Student: The target is a two-component system response regulator from an Acidobacteriota bacterium, possibly just one domain: MKILVVDDDPAMLIVAALALEKIGGHEVLQAQDGAEAIQCAKEKRPDAILMDMVMPDLDGPDVLEKLRAHEETGQIPVIFHTAKNSPSDVRSMLALGAKGVIGKPFDPLMLPGEIARILQS

The starting minibinder is: DRKRTLKRLLKIAIEILLMILESMAEKDGDDDFEEIIEMFRRYKNEDEYEEAIKEVLRFLEKYPDPYTSSVIEFIEHVLDEVEREQ

This is the structural model for those sequences.
Amino acid sequence: MKILVVDDDPAMLIVAALALEKIGGHEVLQAQDGAEAIQCAKEKRPDAILMDMVMPDLDGPDVLEKLRAHEETGQIPVIFHTAKNSPSDVRSMLALGAKGVIGKPFDPLMLPGEIARILQS
Amino acid sequence: DRKRTLKRLLKIAIEILLMILESMAEKDGDDDFEEIIEMFRRYKNEDEYEEAIKEVLRFLEKYPDPYTSSVIEFIEHVLDEVEREQ
């Protein structure tokens, strides 16, 4: 698959990309902010987006809303990647239209399997 | 900047290894896991993070199953990213 990873922490992008590429065998695109994520989604048409909930300018919910507003990107499944993963937080993210939630810290060896399970549900 | 990113990579690697070591210690009653976890948590000098990680990787080599081998290989990839920036 082609997966867009969005996180304002460059080190997290590297770690997630290593896990998805080396363990999952995926093609990984990286974006460090919401504007970059939206543009990359329009241009590259990823199969899924793994996106941080908290970003300084355009946070995860804002990016999700903007993606849903365009026909080209409105169907791309979005998985939030967040330290805020209480049952209440998860319900809120699903209500926003996220396909699923993956907590931080994550096991990089399990990350590709967690994404696959979420996308199949 | 680059130096901050490299320190973040090492800190993320430490967090991953701690999570995995704690999981292994829970399943295995070997006191050596508790000792390595405690030693690893005592590192506070960022200049020593890389050596501390390597020490944990050498410890994990005593457990040659597919999961542990994959953990070692993954963390070695993270360390390679750190070395590329030096």
């Amino acid at each position: 698959m082609k997966i867009l990873v969005v996180d304002d922490d460059p080190a997290m992008l590297i770690v997630a990309a290593l896990a998805l590429e080396k363990i999952g065998g995926h093609e990984v695109l990286q974006a460090q902010d919401g504007a970059e994520a939206i543009q990359c989604a329009k241009e590259k048409r990823p199969d899924a987006i793994l996106m941080d909930m908290v970003m300084p300018d355009l946070d995860g919910p804002d990016v999700l809303e903007k993606l849903r507003a365009h026909e080209e990107t409105g169907q791309i499944p979005v998985i939030f990647h967040t330290a805020k993963n209480s049952p209440s937080d998860v319900r809120s993210m699903l209500a926003l239209g996220a396909k699923g939630v993956i907590g931080k810290p994550f096991d990089p060896l399990m990350l590709p399997g967690e994404i696959a399970r979420i996308l199949q549900s | 900047d680059r130096k901050r990113t490299l320190k973040r990579l090492l800190k993320i690697a430490i967090e991953i290894l701690l999570m995995i070591l704690e999981s292994m210690a829970e399943k295995d009653g070997d006191d050596d896991f508790e000792e390595i976890i405690e030693m690893f948590r005592r590192y506070k000098n960022e200049d020593e993070y890389e050596e501390a990680i390597k020490e944990v990787l050498r410890f994990l080599e005593k457990y040659p199953d597919p999961y542990t081998s994959s953990v070692i290989e993954f963390i070695e990839h993270v360390l390679d990213e750190v070395e590329r920036e030096q």

Every structure and binding outcome here is predicted, not measured.

What happens with the binder edits Ile12Ala, Tyr67Thr and Ser70Ile?

Tutor: Ile12, in helix 1, rests against the target's Ala11, Met12 and Val15. In helix 4, Tyr67 and Ser70 meet target Leu109, and Tyr67 hydrogen-bonds to Asp107. Predicted affinity decreases sharply, and no reliable pose emerges. Shrinking Ile12 and Tyr67 may remove support from both helices.

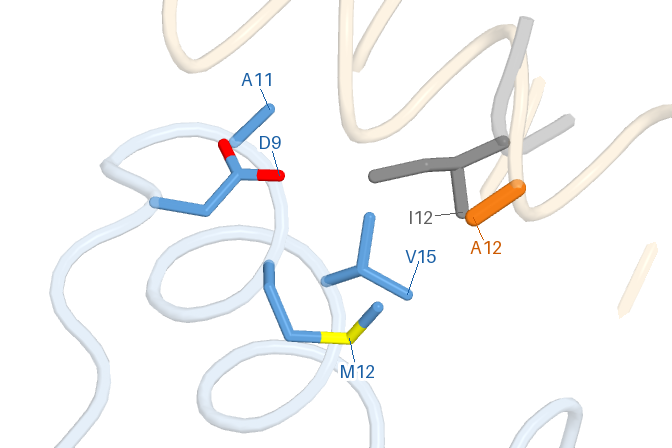
Ile12Ala is overlaid on the incumbent's pose near Ala11, Met12 and Val15, with the old side chain gray, the new orange and target residues blue. In every panel, a dashed line is a polar contact in that particular model; the discussion ignores those that don't recur across predictions.

Student: And Leu9Thr alone?

Tutor: Leu9, in helix 1, touches target Ala11 and Ile14. The edit is predicted to be harmful, leaving the docking uncertain. In this setting, smaller, more polar threonine may cover that hydrophobic surface less well.

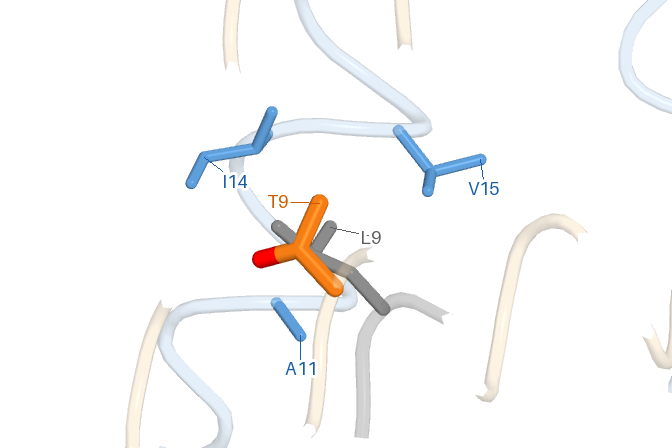
Leu9Thr is shown with target Ala11, Ile14 and Val15.

Student: How about Met19Arg, Tyr67Gln and Phe74Gln?

Tutor: Met19, in helix 1, lies against target Phe106 and Asp107, and Tyr67 reaches Asp107 and Leu109. Phe74, in helix 4, nestles among target Val15, Leu18, Ala19 and Pro108. The predicted effect is strongly negative, with no dependable pose. Polar glutamine in that greasy pocket is a plausible culprit, though it isn't isolated.

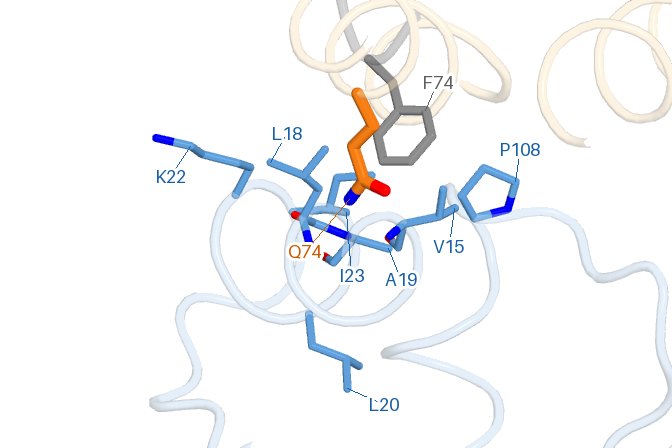
Phe74Gln is overlaid on the incumbent's pose near target Val15, Leu18, Ala19 and Pro108.

Student: What about Tyr67Trp, His77Asn and Val78Ser, all in helix 4?

Tutor: Besides Tyr67's hold on target Asp107 and Leu109, His77 contacts Leu18 and Lys22, and Val78 grazes Leu18. Predicted affinity decreases greatly, and the binder cannot be placed confidently. Losing tyrosine's hydroxyl or the cover over Leu18 could each contribute.

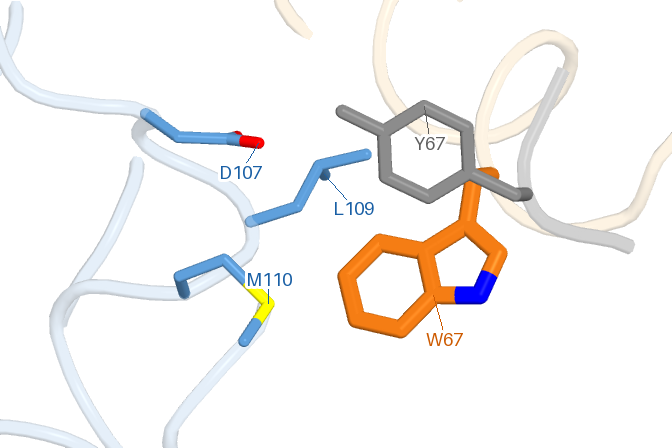
Tyr67Trp is overlaid on the incumbent's pose beside target Asp107, Leu109 and Met110.

Student: What does Phe74Trp do by itself?

Tutor: It enlarges the ring sitting among target Val15, Leu18, Ala19 and Pro108. This is predicted to be very harmful, and no trustworthy pose remains. Tryptophan is also hydrophobic and aromatic, so the pocket probably selects for shape too.

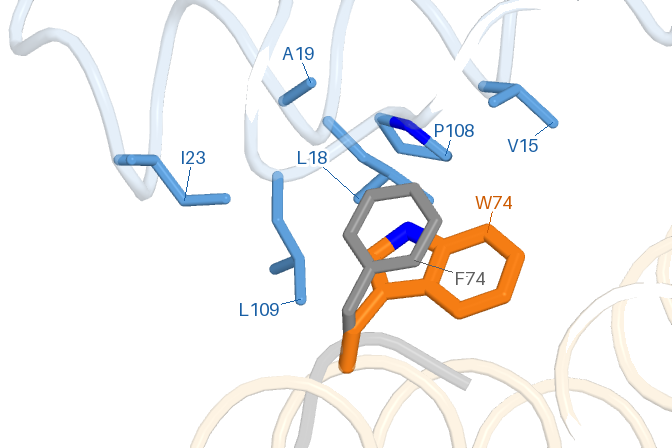
Phe74Trp is shown with target Val15, Leu18, Ala19 and Pro108.

Student: And Arg8Lys, Leu9Asn and Phe74Met?

Tutor: Arg8, in helix 1, forms a salt bridge with target Asp9, Leu9 covers Ala11 and Ile14, and Phe74 fills the pocket. The predicted effect is heavily negative, with the docking unresolved. Lysine keeps the charge, but asparagine adds polarity and methionine lacks a flat ring; their shares can't be separated.

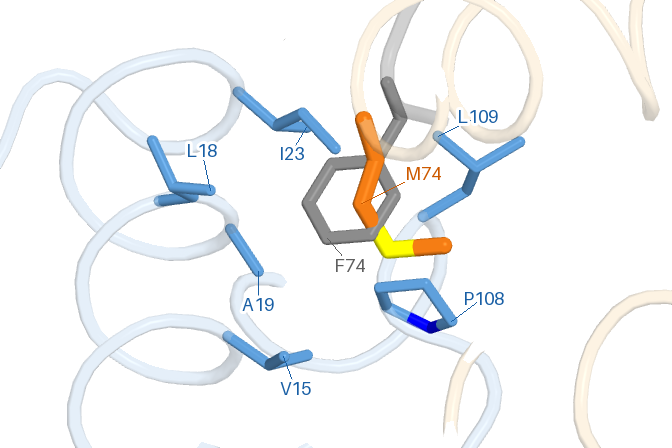
Phe74Met is overlaid on the incumbent's pose among target Val15, Leu18, Ala19 and Pro108.

Student: What happens with Glu85Arg?

Tutor: Glu85, at the end of helix 4, has no lasting target contact. Predicted affinity increases greatly, and this variant becomes the incumbent. Arg85 lies against target Ile14, while binder Met19 gains Pro105. Arginine's long side chain probably covers hydrophobic surface while leaving its charge in water.

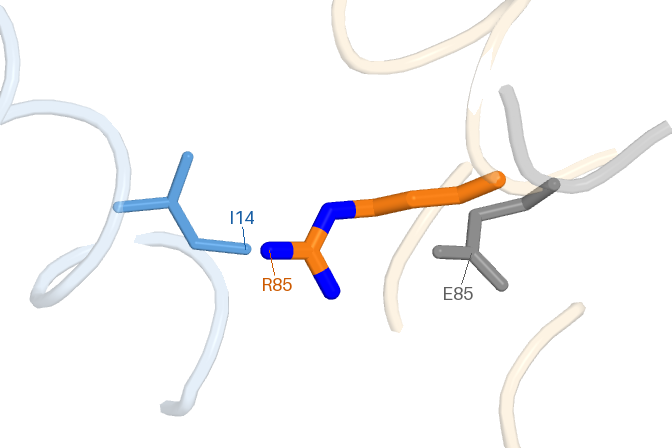
Glu85Arg is shown beside target Ile14.

Student: And Glu81Asp, a turn earlier in that helix?

Tutor: Glu81 now leans on target Ile14 and Leu18. Predicted affinity decreases. Asp81 only brushes Ile14, and since the charge is unchanged, reach seems to matter.

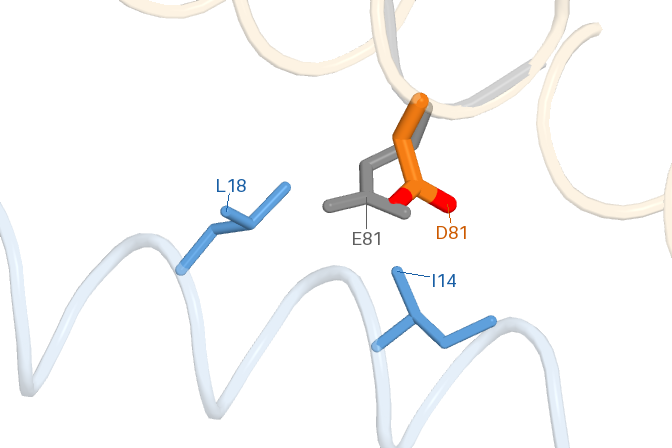
Glu81Asp is shown with target Ile14 and Leu18.

Student: How do Ile16Phe, Met19Arg and Ile36Leu fare?

Tutor: Ile16, in helix 1, touches target Pro108, and Met19 spans Pro105, Phe106 and Asp107. Ile36, in helix 2, has no steady contact. The combination is predicted to be helpful and is carried forward. Phe16 reaches both Asp107 and Pro108, while Arg19 keeps Pro105 and hydrogen-bonds to Phe106's backbone. Leu36 stays off the interface. Elsewhere, binder Leu9 trades Ala11 for Val15, and Glu81 leaves Ile14. A broader ring and a hydrogen-bond donor plausibly suit this loop, though neither is tested alone.

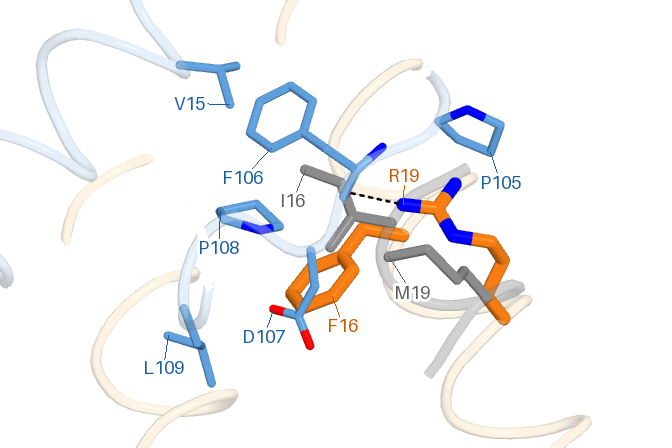
Met19Arg and Ile16Phe are shown along target Pro105, Phe106, Asp107 and Pro108.

Student: What about Thr5Ile?

Tutor: Thr5, early in helix 1, meets target Pro10 and Ala11. The edit is predicted to be harmless, but no better, so the incumbent stays. Ile5 touches only Pro10, suggesting that extra hydrophobicity buys little here.

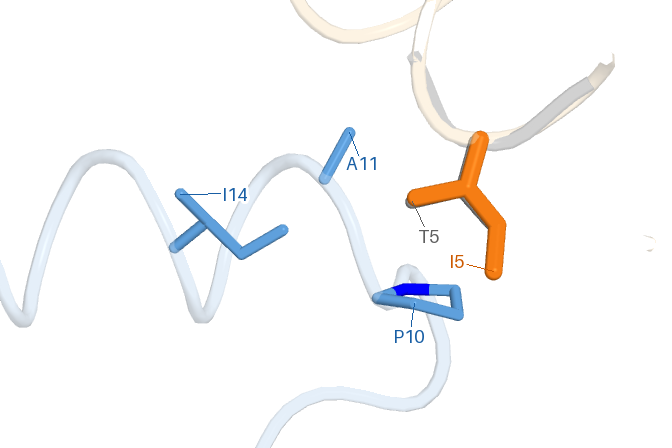
Thr5Ile is shown near target Pro10 and Ala11.

Student: And Glu81Arg?

Tutor: Glu81 currently rests on target Leu18. The predicted effect is negative. Arg81 shifts to Ile14, binder Arg85 loses that contact, and binder Phe74 and Val78 lose Val15 and Leu18, respectively. The neighboring arginines may compete or repel, so length alone seems insufficient.

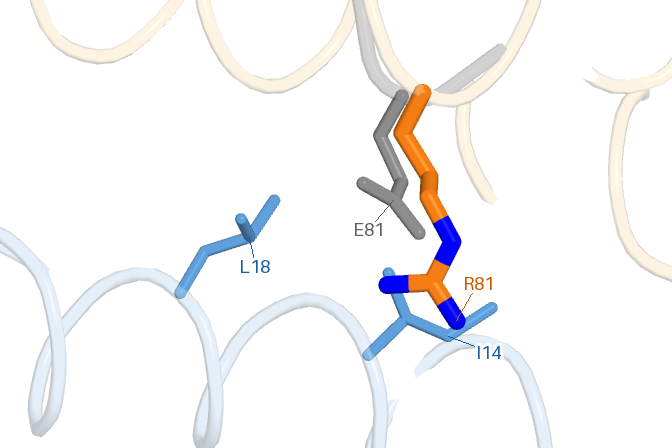
Glu81Arg is shown with target Ile14 and Leu18.

Student: What comes of Tyr67Lys, Val71Ala and His77Ile?

Tutor: Tyr67 hydrogen-bonds to target Asp107 and, like Val71 in the same helix, contacts Leu109; His77 meets Lys22. Predicted affinity is essentially unchanged, and the incumbent stands. Lys67 and Ala71 only skim Leu109, but Ile77 touches Leu18 as well as Lys22. Gains may offset losses, and Tyr67's hydrogen bond appears dispensable in this combination.

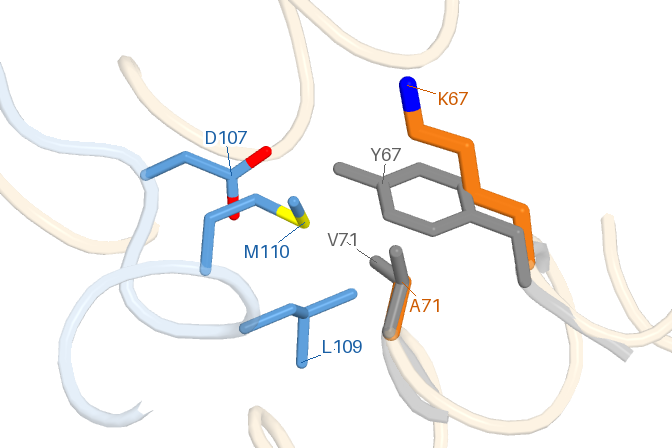
Tyr67Lys and Val71Ala are shown near target Asp107, Leu109 and Met110.

Student: How about Arg2Met, Leu9Thr and Val56Ile?

Tutor: Leu9 now touches target Ile14 and Val15. Arg2 in helix 1 and Val56 in helix 3 make no persistent target contact. Predicted affinity increases, giving a new incumbent. Thr9 keeps only Ile14, Met2 and Ile56 remain off the interface, and binder Phe16 gains Leu109. These contacts don't readily explain the gain. Leu9Thr alone is predicted to be harmful in the starting design, so the surrounding sequence seems to matter.

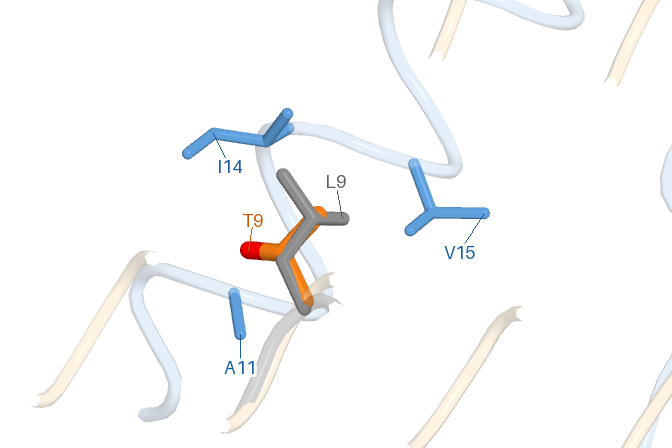
Leu9Thr is shown beside target Ala11, Ile14 and Val15.

Student: And Val71Ala, Phe74Asn and His77Gln?

Tutor: Val71 grazes target Leu109, His77 meets Lys22, and Phe74's pocket now also includes Ile23 and Leu109. Together the edits are predicted to be severely harmful, with no credible pose. Val71Ala is tolerated in another combination, so suspicion falls mainly on small, polar asparagine in the pocket.

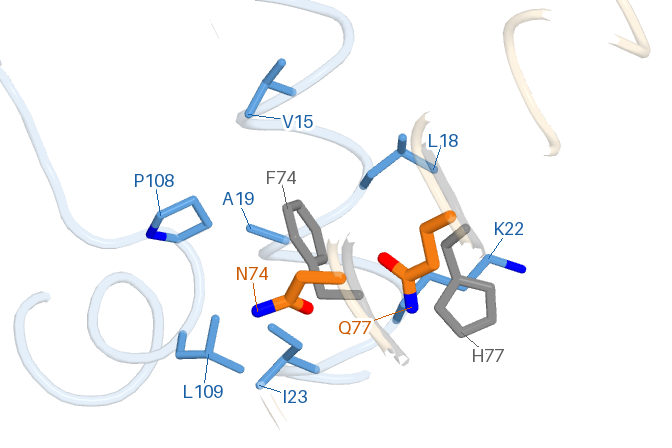
Phe74Asn and His77Gln are overlaid on the incumbent's pose near target Val15, Leu18, Lys22 and Pro108.

Student: What about Arg19Trp, Ser70Ile and Arg85Tyr?

Tutor: Arg19 holds target Pro105 and Phe106's backbone, Ser70 touches Leu109, and Arg85 covers Ile14. Predicted affinity decreases steeply. Trp19 contacts Phe106 and Asp107 without the hydrogen bond, Ile70 still meets Leu109, and Tyr85 finds no stable partner. Binder Phe74 also loses Val15. Giving up both arginines' interactions is a likely cost.

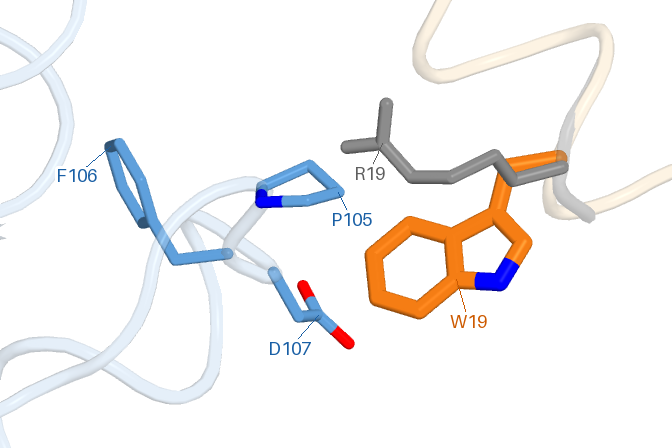
Arg19Trp is shown with target Pro105, Phe106 and Asp107.

Student: And Arg8Leu, Phe16Tyr and Phe74Leu?

Tutor: Arg8 pairs with target Asp9, Phe16 lies along Asp107, Pro108 and Leu109, and Phe74 occupies the pocket. The predicted effect is strongly negative, and the binder's placement is uncertain. Leucine cannot make the salt bridge at position 8 and may underfill the pocket at 74; Tyr16's part is unknown.

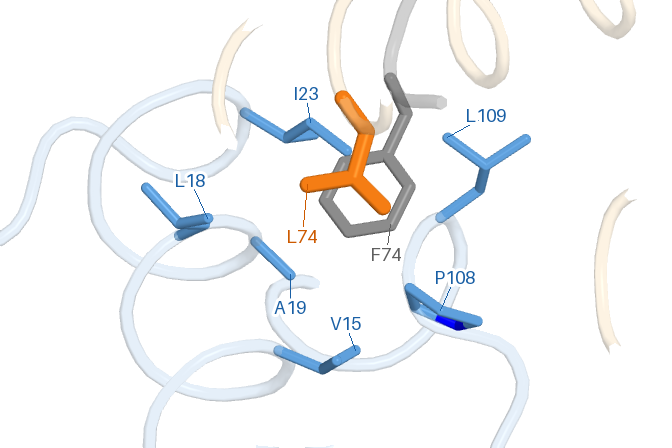
Phe74Leu is shown among target Val15, Leu18, Ala19 and Pro108.

Student: What happens with Val71Lys, Phe74Tyr and Arg85Lys?

Tutor: Val71 brushes target Leu109, Phe74 sits between the Val15 helix and Pro108, and Arg85 rests on Ile14. Predicted affinity decreases substantially. Lys71 contacts Leu109 and Lys85 keeps Ile14. Tyr74 hydrogen-bonds to Val15's backbone but loses Leu109, while binder Tyr67 loses its bond to Asp107. Accommodating the hydroxyl may shift the interface, although the lysines could contribute.

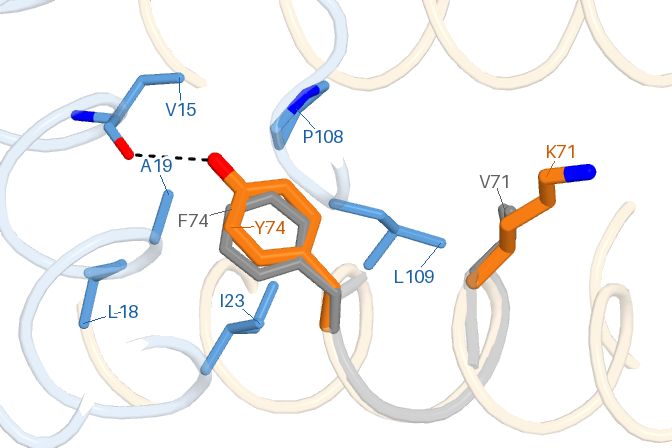
Phe74Tyr and Val71Lys are shown near target Val15, Leu18, Pro108 and Leu109.

Student: How about Arg8Tyr, Ile12Ala and His77Phe?

Tutor: Arg8 bridges to target Asp9, Ile12 covers Ala11, Met12 and Val15, and His77 touches Lys22. The set is predicted to be harmful. Tyr8 merely skims Ala11 and Ala12 skims Val15, while Phe77 retains Lys22. Binder Thr5 also loses Ala11, so helix 1's grip probably loosens.

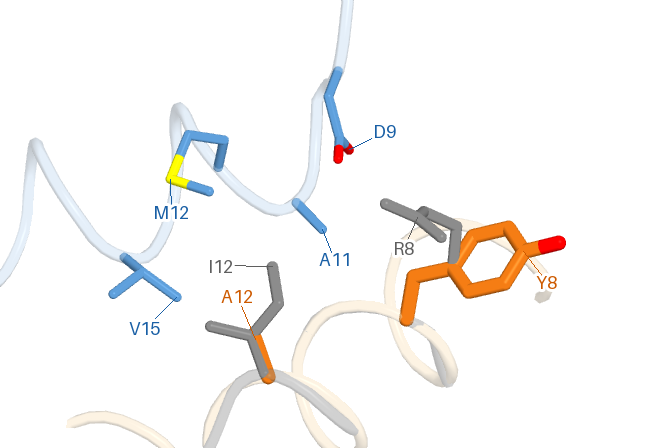
Ile12Ala and Arg8Tyr are shown with target Asp9, Ala11, Met12 and Val15.

Student: Which design comes out best overall?

Tutor: The incumbent carrying Arg2Met, Leu9Thr, Ile16Phe, Met19Arg, Ile36Leu, Val56Ile and Glu85Arg. Its interface is confidently modelled, and its predicted affinity is far above the starting design's: DMKRTLKRTLKIAIEFLLRILESMAEKDGDDDFEELIEMFRRYKNEDEYEEAIKEILRFLEKYPDPYTSSVIEFIEHVLDEVERRQ

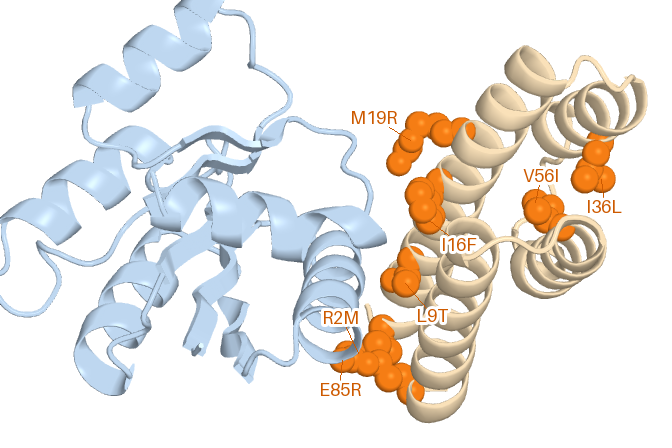
The final complex is shown with the target pale blue, the binder pale orange and side chains that differ from the start as orange spheres.

Student: So what does this target want from a binder?

Tutor: The predictions favor helices 1 and 4 covering a largely hydrophobic surface, with Phe74 in the pocket formed by target Val15, Leu18, Ala19, Ile23, Pro108 and Leu109. Every variant replacing it fares far worse, though only tryptophan is tested alone.

Around it, they favor Arg85 over target Ile14, the clearest single gain, and Glu81 against Leu18. With evidence only from combined edits, they also favor hydrophobic bulk at binder position 12, Arg8 paired with target Asp9, and Phe16 with Arg19 along the target's Pro105 to Pro108 stretch. Binder positions 5, 67, 71 and 77 tolerate some change, while position 9 seems to depend on context.

They argue against reshaping or adding polarity at position 74, putting aspartate or arginine at 81, and giving up the salt bridge and Ile12 together.